A minibinder against a bacterial DUF1795 domain-containing protein

We start with a helical minibinder of 90 residues, resting against a bacterial DUF1795 domain-containing protein. The structures and binding outcomes here all come from prediction, and nothing has been measured.

The target sequence is: MSTNIESFGISVEVPDGWNGQIFRRPGDAGAQPQAVDEGDSSTFPVVHVGNFWLPAVRGDFGSGAVEQMSHDDVLVCLLEYEPEAASTALFAHEGIPRFTAGDFDPRTMQRSVAGMAGAQAFFRVNGRAFCVYAVVGSYARRSHLAPSVNRVLEGIEIG

The starting binder is: NLFFFFSFPFFLYYFLLNLKKILKKKGYKKEDLEKLSDEELEKIFKEAIEKAAEMMRSGPDPDEVMRELYRNGMFGALLKLVEKYMEKNQ

Here is the predicted structure of the unmutated complex.
Amino acid sequence: MSTNIESFGISVEVPDGWNGQIFRRPGDAGAQPQAVDEGDSSTFPVVHVGNFWLPAVRGDFGSGAVEQMSHDDVLVCLLEYEPEAASTALFAHEGIPRFTAGDFDPRTMQRSVAGMAGAQAFFRVNGRAFCVYAVVGSYARRSHLAPSVNRVLEGIEIG
Amino acid sequence: NLFFFFSFPFFLYYFLLNLKKILKKKGYKKEDLEKLSDEELEKIFKEAIEKAAEMMRSGPDPDEVMRELYRNGMFGALLKLVEKYMEKNQ
Repeated sequence: MSTNIESFGISVEVPDGWNGQIFRRPGDAGAQPQAVDEGDSSTFPVVHVGNFWLPAVRGDFGSGAVEQMSHDDVLVCLLEYEPEAASTALFAHEGIPRFTAGDFDPRTMQRSVAGMAGAQAFFRVNGRAFCVYAVVGSYARRSHLAPSVNRVLEGIEIG
Repeated sequence: NLFFFFSFPFFLYYFLLNLKKILKKKGYKKEDLEKLSDEELEKIFKEAIEKAAEMMRSGPDPDEVMRELYRNGMFGALLKLVEKYMEKNQ
């Protein structure tokens, strides 16, 4: 059995026994129509899904949570970017990607953590720009853990 | 190519932040970026690469880099400037 969470036009099927959250950090976006000229502080949605407890205080790319992962854990972070980014070459890949075991690399981690590996991809869906960042608790076990990451990605719908 | 350059996206964030800082220090606004000459772009990019590498070795938390990068809505515009530079250097 899974639980569906939905916010900001993003729907996530969270596997039973897993933890998921869709959130947006506070910012000044609602206060000023000309925020671009005054230093835009707009924020965009973040999705975190993991098979372990997600600490309440954690970074958008999972800092704080990543350091608590065991070797059987995975963390999936989905970050939305400003709409203008969706027309750039970086975000040109249409659709939510999937990862192979070979995509996980210690050098792709936001911060190096011994024995762990990350994977990251940029894509767009419906004119919205995203990065997906996934962390596996064990580089050595990436062949076993990558399917779990992909199961999470298969449960994401973006409208 | 552009995709290979972005295979290390956390370096990309440091690079884009430093690119933004250099442009701001020189007085360029978002609308001025299309007017940069190839010579100016080359100089600015070389400086941004050097500063990004140094920042990664001794600098702030990547989350802080990301928050600062988005401060004035230039992320997409900076990416388009990178695309222009990469097309010129084929």

The binder's second helix lays P9, F10, L12 and Y13 against a largely hydrophobic surface that includes target F61, Y81, L90 and F122. Its fifth helix also meets target F61 and Y81, while its sixth follows the target from Y81 to F91. Binder K30 and K80 pair with target E84, and binder D61 with target R111. Each variant carries substitutions in the binder and is compared with the parent sequence, the best design so far.

We begin with Y13T+N72S. Binder Y13 packs against target F61, Y81 and F122 and hydrogen bonds to Y81 and Q120, while N72, in a loop, only grazes target V36 and D40. The predicted effect is highly unfavorable for binding, and we keep the parent sequence. The variant has no reliable placement on the target, so we cannot read its contacts. Losing the large ring at 13 is the likelier cause, though the substitutions are not tested separately.

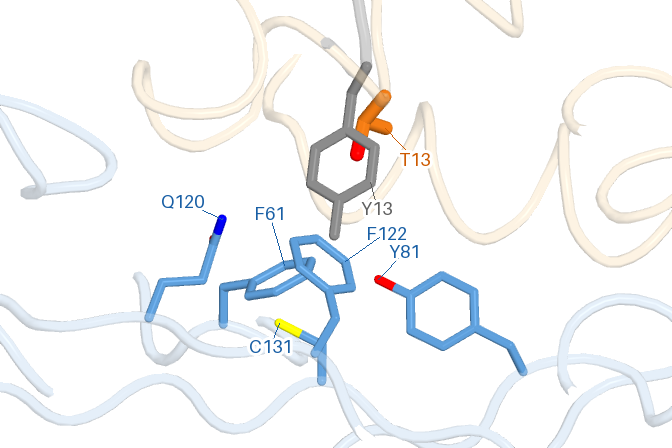
Y13T with target F61, Y81, Q120 and F122, showing the old side chain in gray, the new one in orange and target residues in blue. Throughout, dashed lines are the polar contacts of just the one model drawn; the text goes by what most predictions agree on, which may be fewer bonds.

Next comes L2M+M66H. Binder L2 just brushes target A89, and M66, on the fifth helix, lies against target F61 and Y81. All told, this variant is predicted to bind more strongly, and it becomes the parent sequence. M2 makes no lasting contact, while H66 keeps the methionine's packing and adds a hydrogen bond to target Y81. A ring with polar nitrogens plausibly suits this aromatic spot, but we cannot credit it alone.

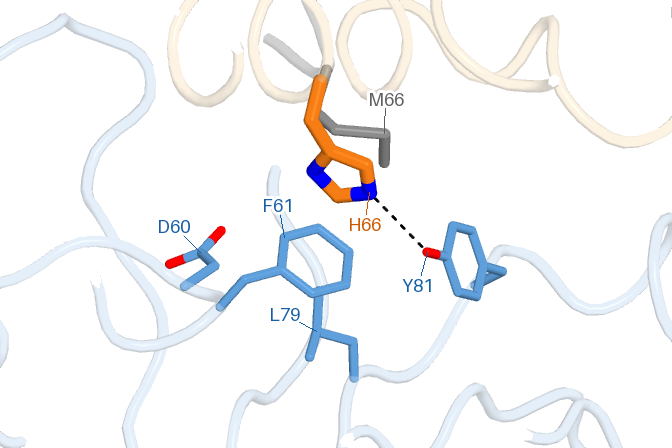
M66H beside target D60, F61, L79 and Y81.

Now take Y13I. In the current parent sequence, the tyrosine packs against target F61 and F122 and hydrogen bonds to Y81. The predicted affinity trails that of the parent sequence, so we drop the substitution. I13 has no consistent contact with the target, although elsewhere binder R71 gains packing and a salt bridge with target D28. Isoleucine is hydrophobic, but probably too short to reach the target's rings.

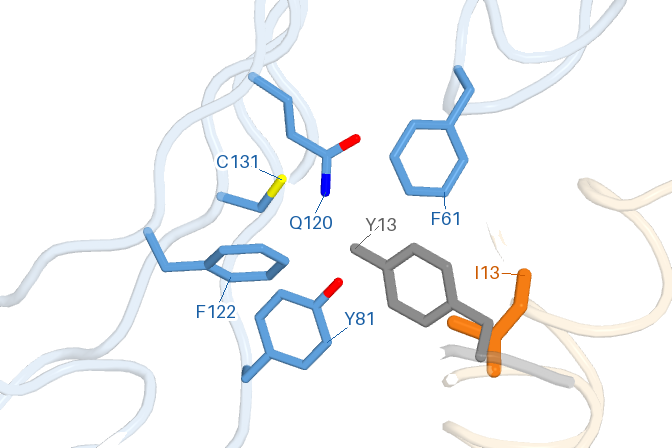
Y13I among target F61, Y81, Q120 and F122.

F10M+H66L changes two neighbors of target F61. Binder F10 also touches target M109, Q110 and Y133, and H66 packs against and hydrogen bonds to target Y81. The modelled effect is unfavorable for binding, and the parent sequence stays. M10 retains only Q110, and L66 only F61. Binder D63 also loses its hydrogen bond to target Q110, and binder Y70 lets go of target F44 and the E80 backbone. The packing seems to thin at both substituted positions, and either could be responsible.

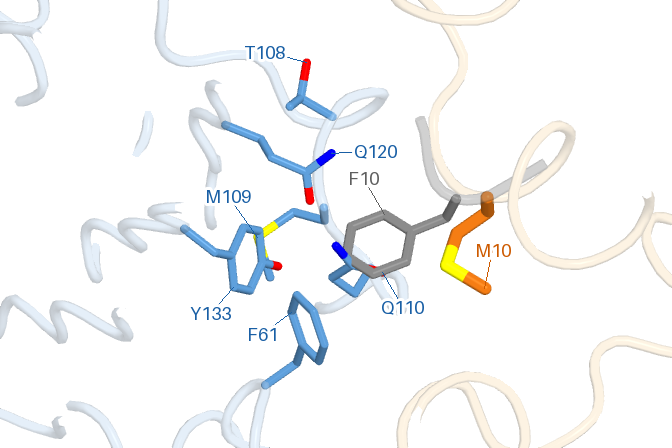
F10M with target F61, M109, Q110 and Y133.

We turn to Y70M, on the fifth helix. Here the tyrosine packs against target T43, F44 and Y81 and hydrogen bonds to the backbone of target E80. The variant is predicted to bind much more strongly, and we carry it forward. M70 keeps only the contact with Y81, and binder R71 forms a salt bridge with target D28. The contacts do not readily explain so large a gain. Perhaps a slimmer, flexible side chain lets the helix settle more comfortably.

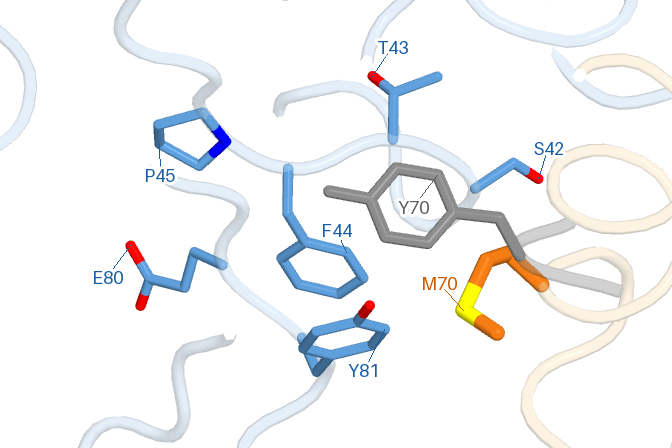
Y70M near target T43, F44, E80 and Y81.

E83D shortens an acidic side chain on the sixth helix. The glutamate rests on target T88 and A89 and hydrogen bonds to the A89 backbone. The computed affinity exceeds that of the parent sequence, so D83 is adopted. Aspartate makes the same contacts, and the differences appear elsewhere. Binder F10 gains target Q120, binder D63 gains a salt bridge with target R111, and binder K80 moves its packing from target T88 to E84. The shorter side chain may allow a small adjustment across the interface.

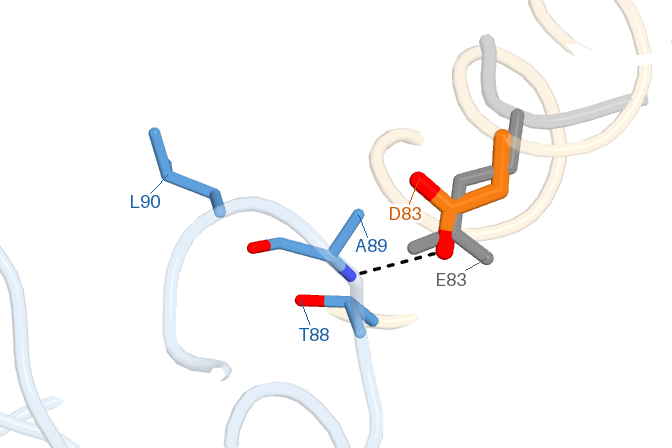
E83D against target T88, A89 and L90.

With F8H we move to the loop before the second helix, where the phenylalanine only skims target R107. The predicted effect is neutral for binding, and we keep F8. Histidine lightly touches target R107 and M109, which suggests that this position is too peripheral to contribute much.

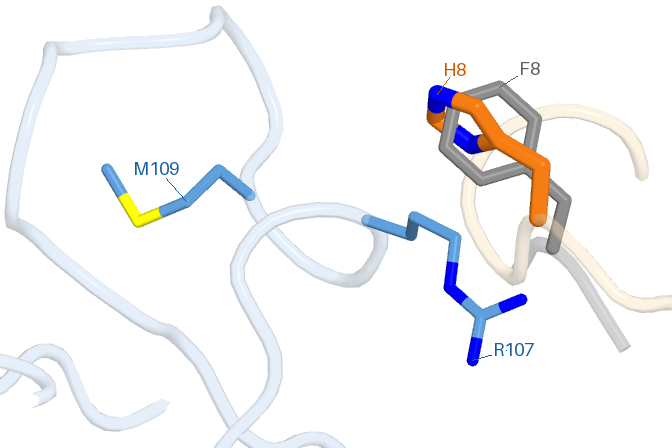
F8H near target R107 and M109.

Next is L79V, on the sixth helix, where the binder's leucine packs against target T88, L90 and F91. The variant is expected to bind about as well as the parent sequence, which stays in place. Valine keeps T88 and L90 but no longer reaches F91, while binder L12 picks up target F122. A smaller hydrophobic residue appears sufficient, perhaps helped by that extra packing.

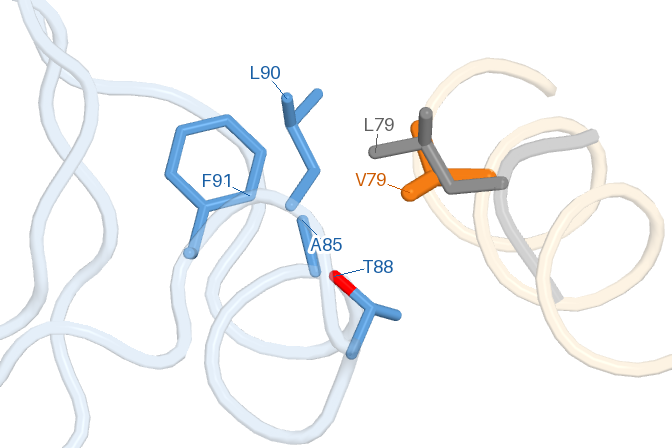
L79V with target A85, T88, L90 and F91.

F8I returns to the phenylalanine at the fringe of target R107. The predicted affinity roughly equals that of the parent sequence, and the substitution is not kept. I8 makes no persistent contact at all. Together with the histidine result, this suggests that binding depends little on this side chain.

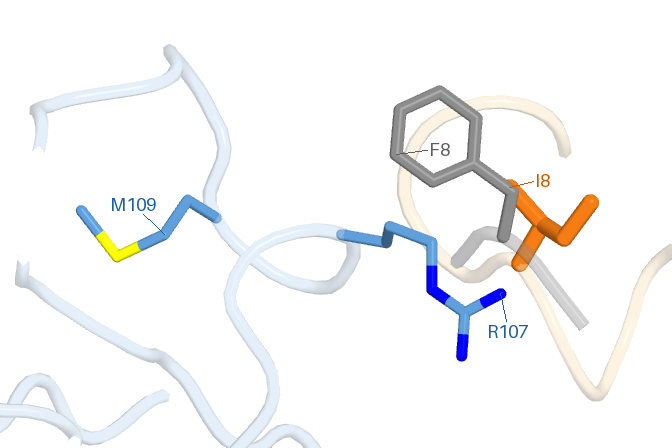
F8I beside target R107 and M109.

R71K exchanges one positive residue for another in a binder loop, where the arginine now makes only glancing contact with target D28. The modelled effect is neutral for binding, so R71 remains. Lysine does form a salt bridge with D28. Such a pair between loops may be too mobile and exposed to water to add much.

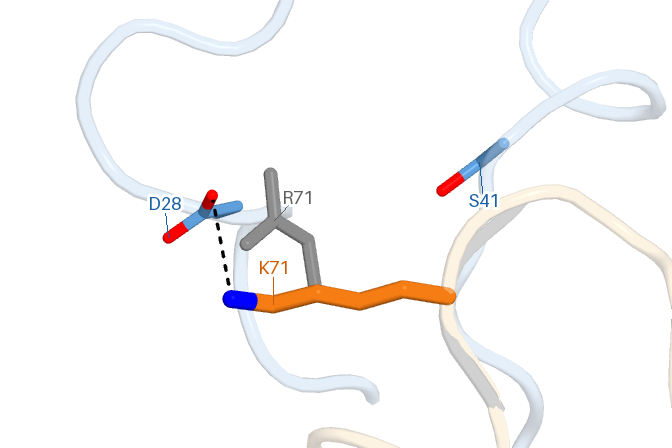
R71K near target D28 and S41.

Now consider L12N+D83L. Binder L12 packs against target L90, and D83 rests on target T88 and A89, hydrogen bonding to the A89 backbone. This variant is predicted to bind far more weakly, and we set it aside. N12 loses steady contact, L83 only brushes target T88, A89 and L90, and the binder shifts. Binder P9 leaves target Q120 and binder F10 leaves target F61 and Y133, while binder D63 picks up target G59 and D60. Asparagine is a poor partner for leucine, and a leucine side chain cannot hydrogen bond, so either substitution could have loosened this region.

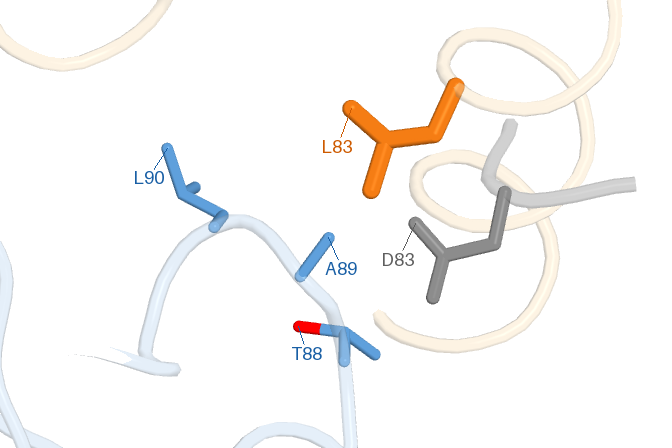
D83L with target T88, A89 and L90.

Y13F removes just the hydroxyl from a tyrosine that packs against target F61 and F122 and hydrogen bonds to Y81 and Q120. The computed affinity is about level with that of the parent sequence, and Y13 stays. Phenylalanine keeps the packing and gives up the hydrogen bonds. Set beside the isoleucine and threonine variants, this points to the aromatic ring as the important part.

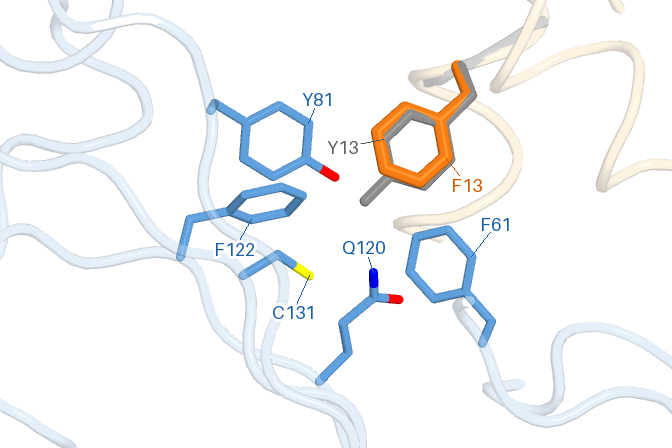
Y13F among target F61, Y81, Q120 and F122.

In D61E+F75R, the first position is a loop aspartate paired with target R111. The second is a phenylalanine on the sixth helix that packs against target Y81, A85 and F91, with a backbone hydrogen bond to target E82. The predicted effect is strongly unfavorable for binding, and the parent sequence stands. No dependable binding arrangement emerges. Putting a charge into a hydrophobic patch seems more disruptive than lengthening an acid, but this pair cannot settle the question.

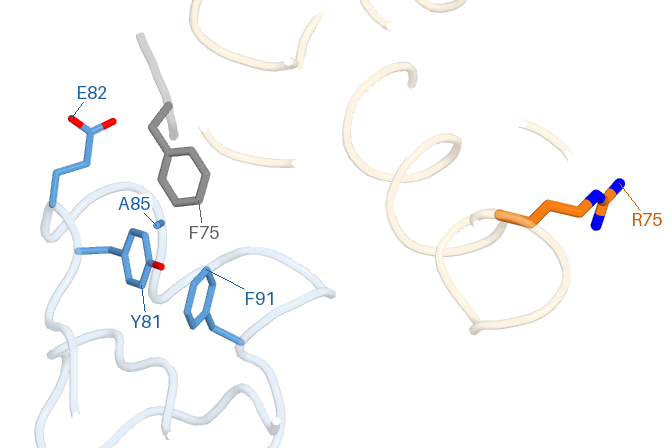
F75R laid onto the parent sequence's pose, with target Y81, E82, A85 and F91.

R71K+L79V combines substitutions we have seen singly. Binder R71 grazes target D28, and binder L79 lies against target T88, L90 and F91. The variant is predicted to bind much as the parent sequence does, and is not adopted. V79 again keeps T88 and L90, but this time K71 merely brushes target D40. That fits the idea that its salt bridge with D28 is a fleeting one.

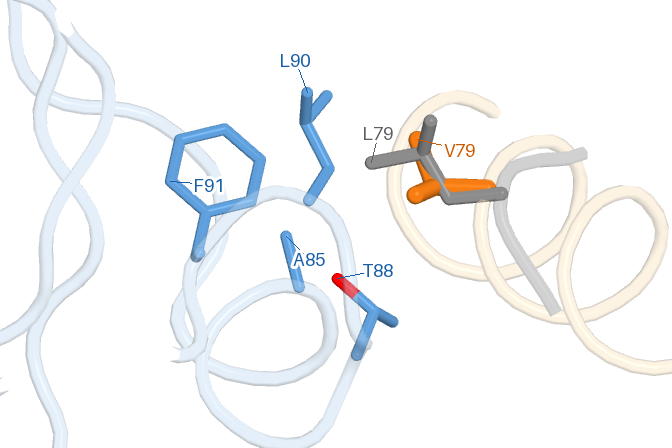
L79V, from the combined variant, with target A85, T88, L90 and F91.

F8H+Y13F alters the phenylalanine that skims target R107 and the tyrosine that packs against target F61 and F122 and hydrogen bonds to Y81 and Q120. The expected affinity roughly matches that of the parent sequence, which we retain. H8 has no regular contact, and F13 still packs against F61 and F122. Again, the ring at 13 appears to be enough.

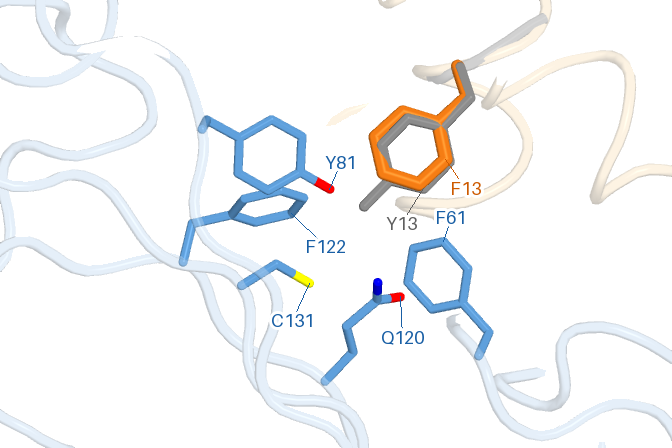
Y13F, from the combined variant, with target F61, Y81, Q120 and F122.

The best design overall therefore carries L2M+M66H+Y70M+E83D. It is predicted to bind far better than the starting design, and its interface is modelled with confidence.

Its sequence is: NMFFFFSFPFFLYYFLLNLKKILKKKGYKKEDLEKLSDEELEKIFKEAIEKAAEMMRSGPDPDEVHRELMRNGMFGALLKLVDKYMEKNQ

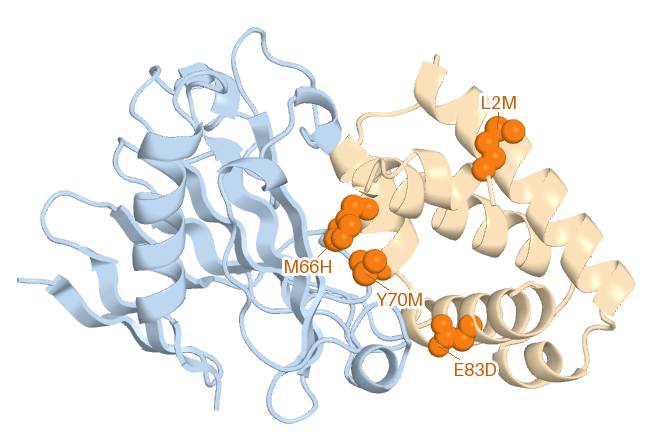
The final complex, with the target in pale blue, the binder in pale orange and side chains that differ from the start as orange spheres.

So what does this target want? The predictions favor a hydrophobic, largely aromatic core. At binder position 13 they favor tyrosine or phenylalanine against target F61 and F122. They also support keeping binder F10 by target F61 and Y133, L12 on target L90, and F75 by target Y81 and F91, although those positions were only changed in pairs. Beside target Y81, they favor methionine over tyrosine at binder 70 and, less certainly, histidine at 66. Binder 79 can be leucine or valine.

Around that core, the predictions favor aspartate at binder 83, hydrogen bonding to the target's A89 backbone. The best design also pairs binder D61 and D63 with target R111, and binder K30 and K80 with target E84, though their separate contributions are untested. Binder positions 8 and 71 tolerate the substitutions tried. The changes to avoid are a short side chain at 13 and, on the evidence of paired substitutions, polar or charged residues at 12 and 75, leucine at 66 or 83, and loss of the ring at 10.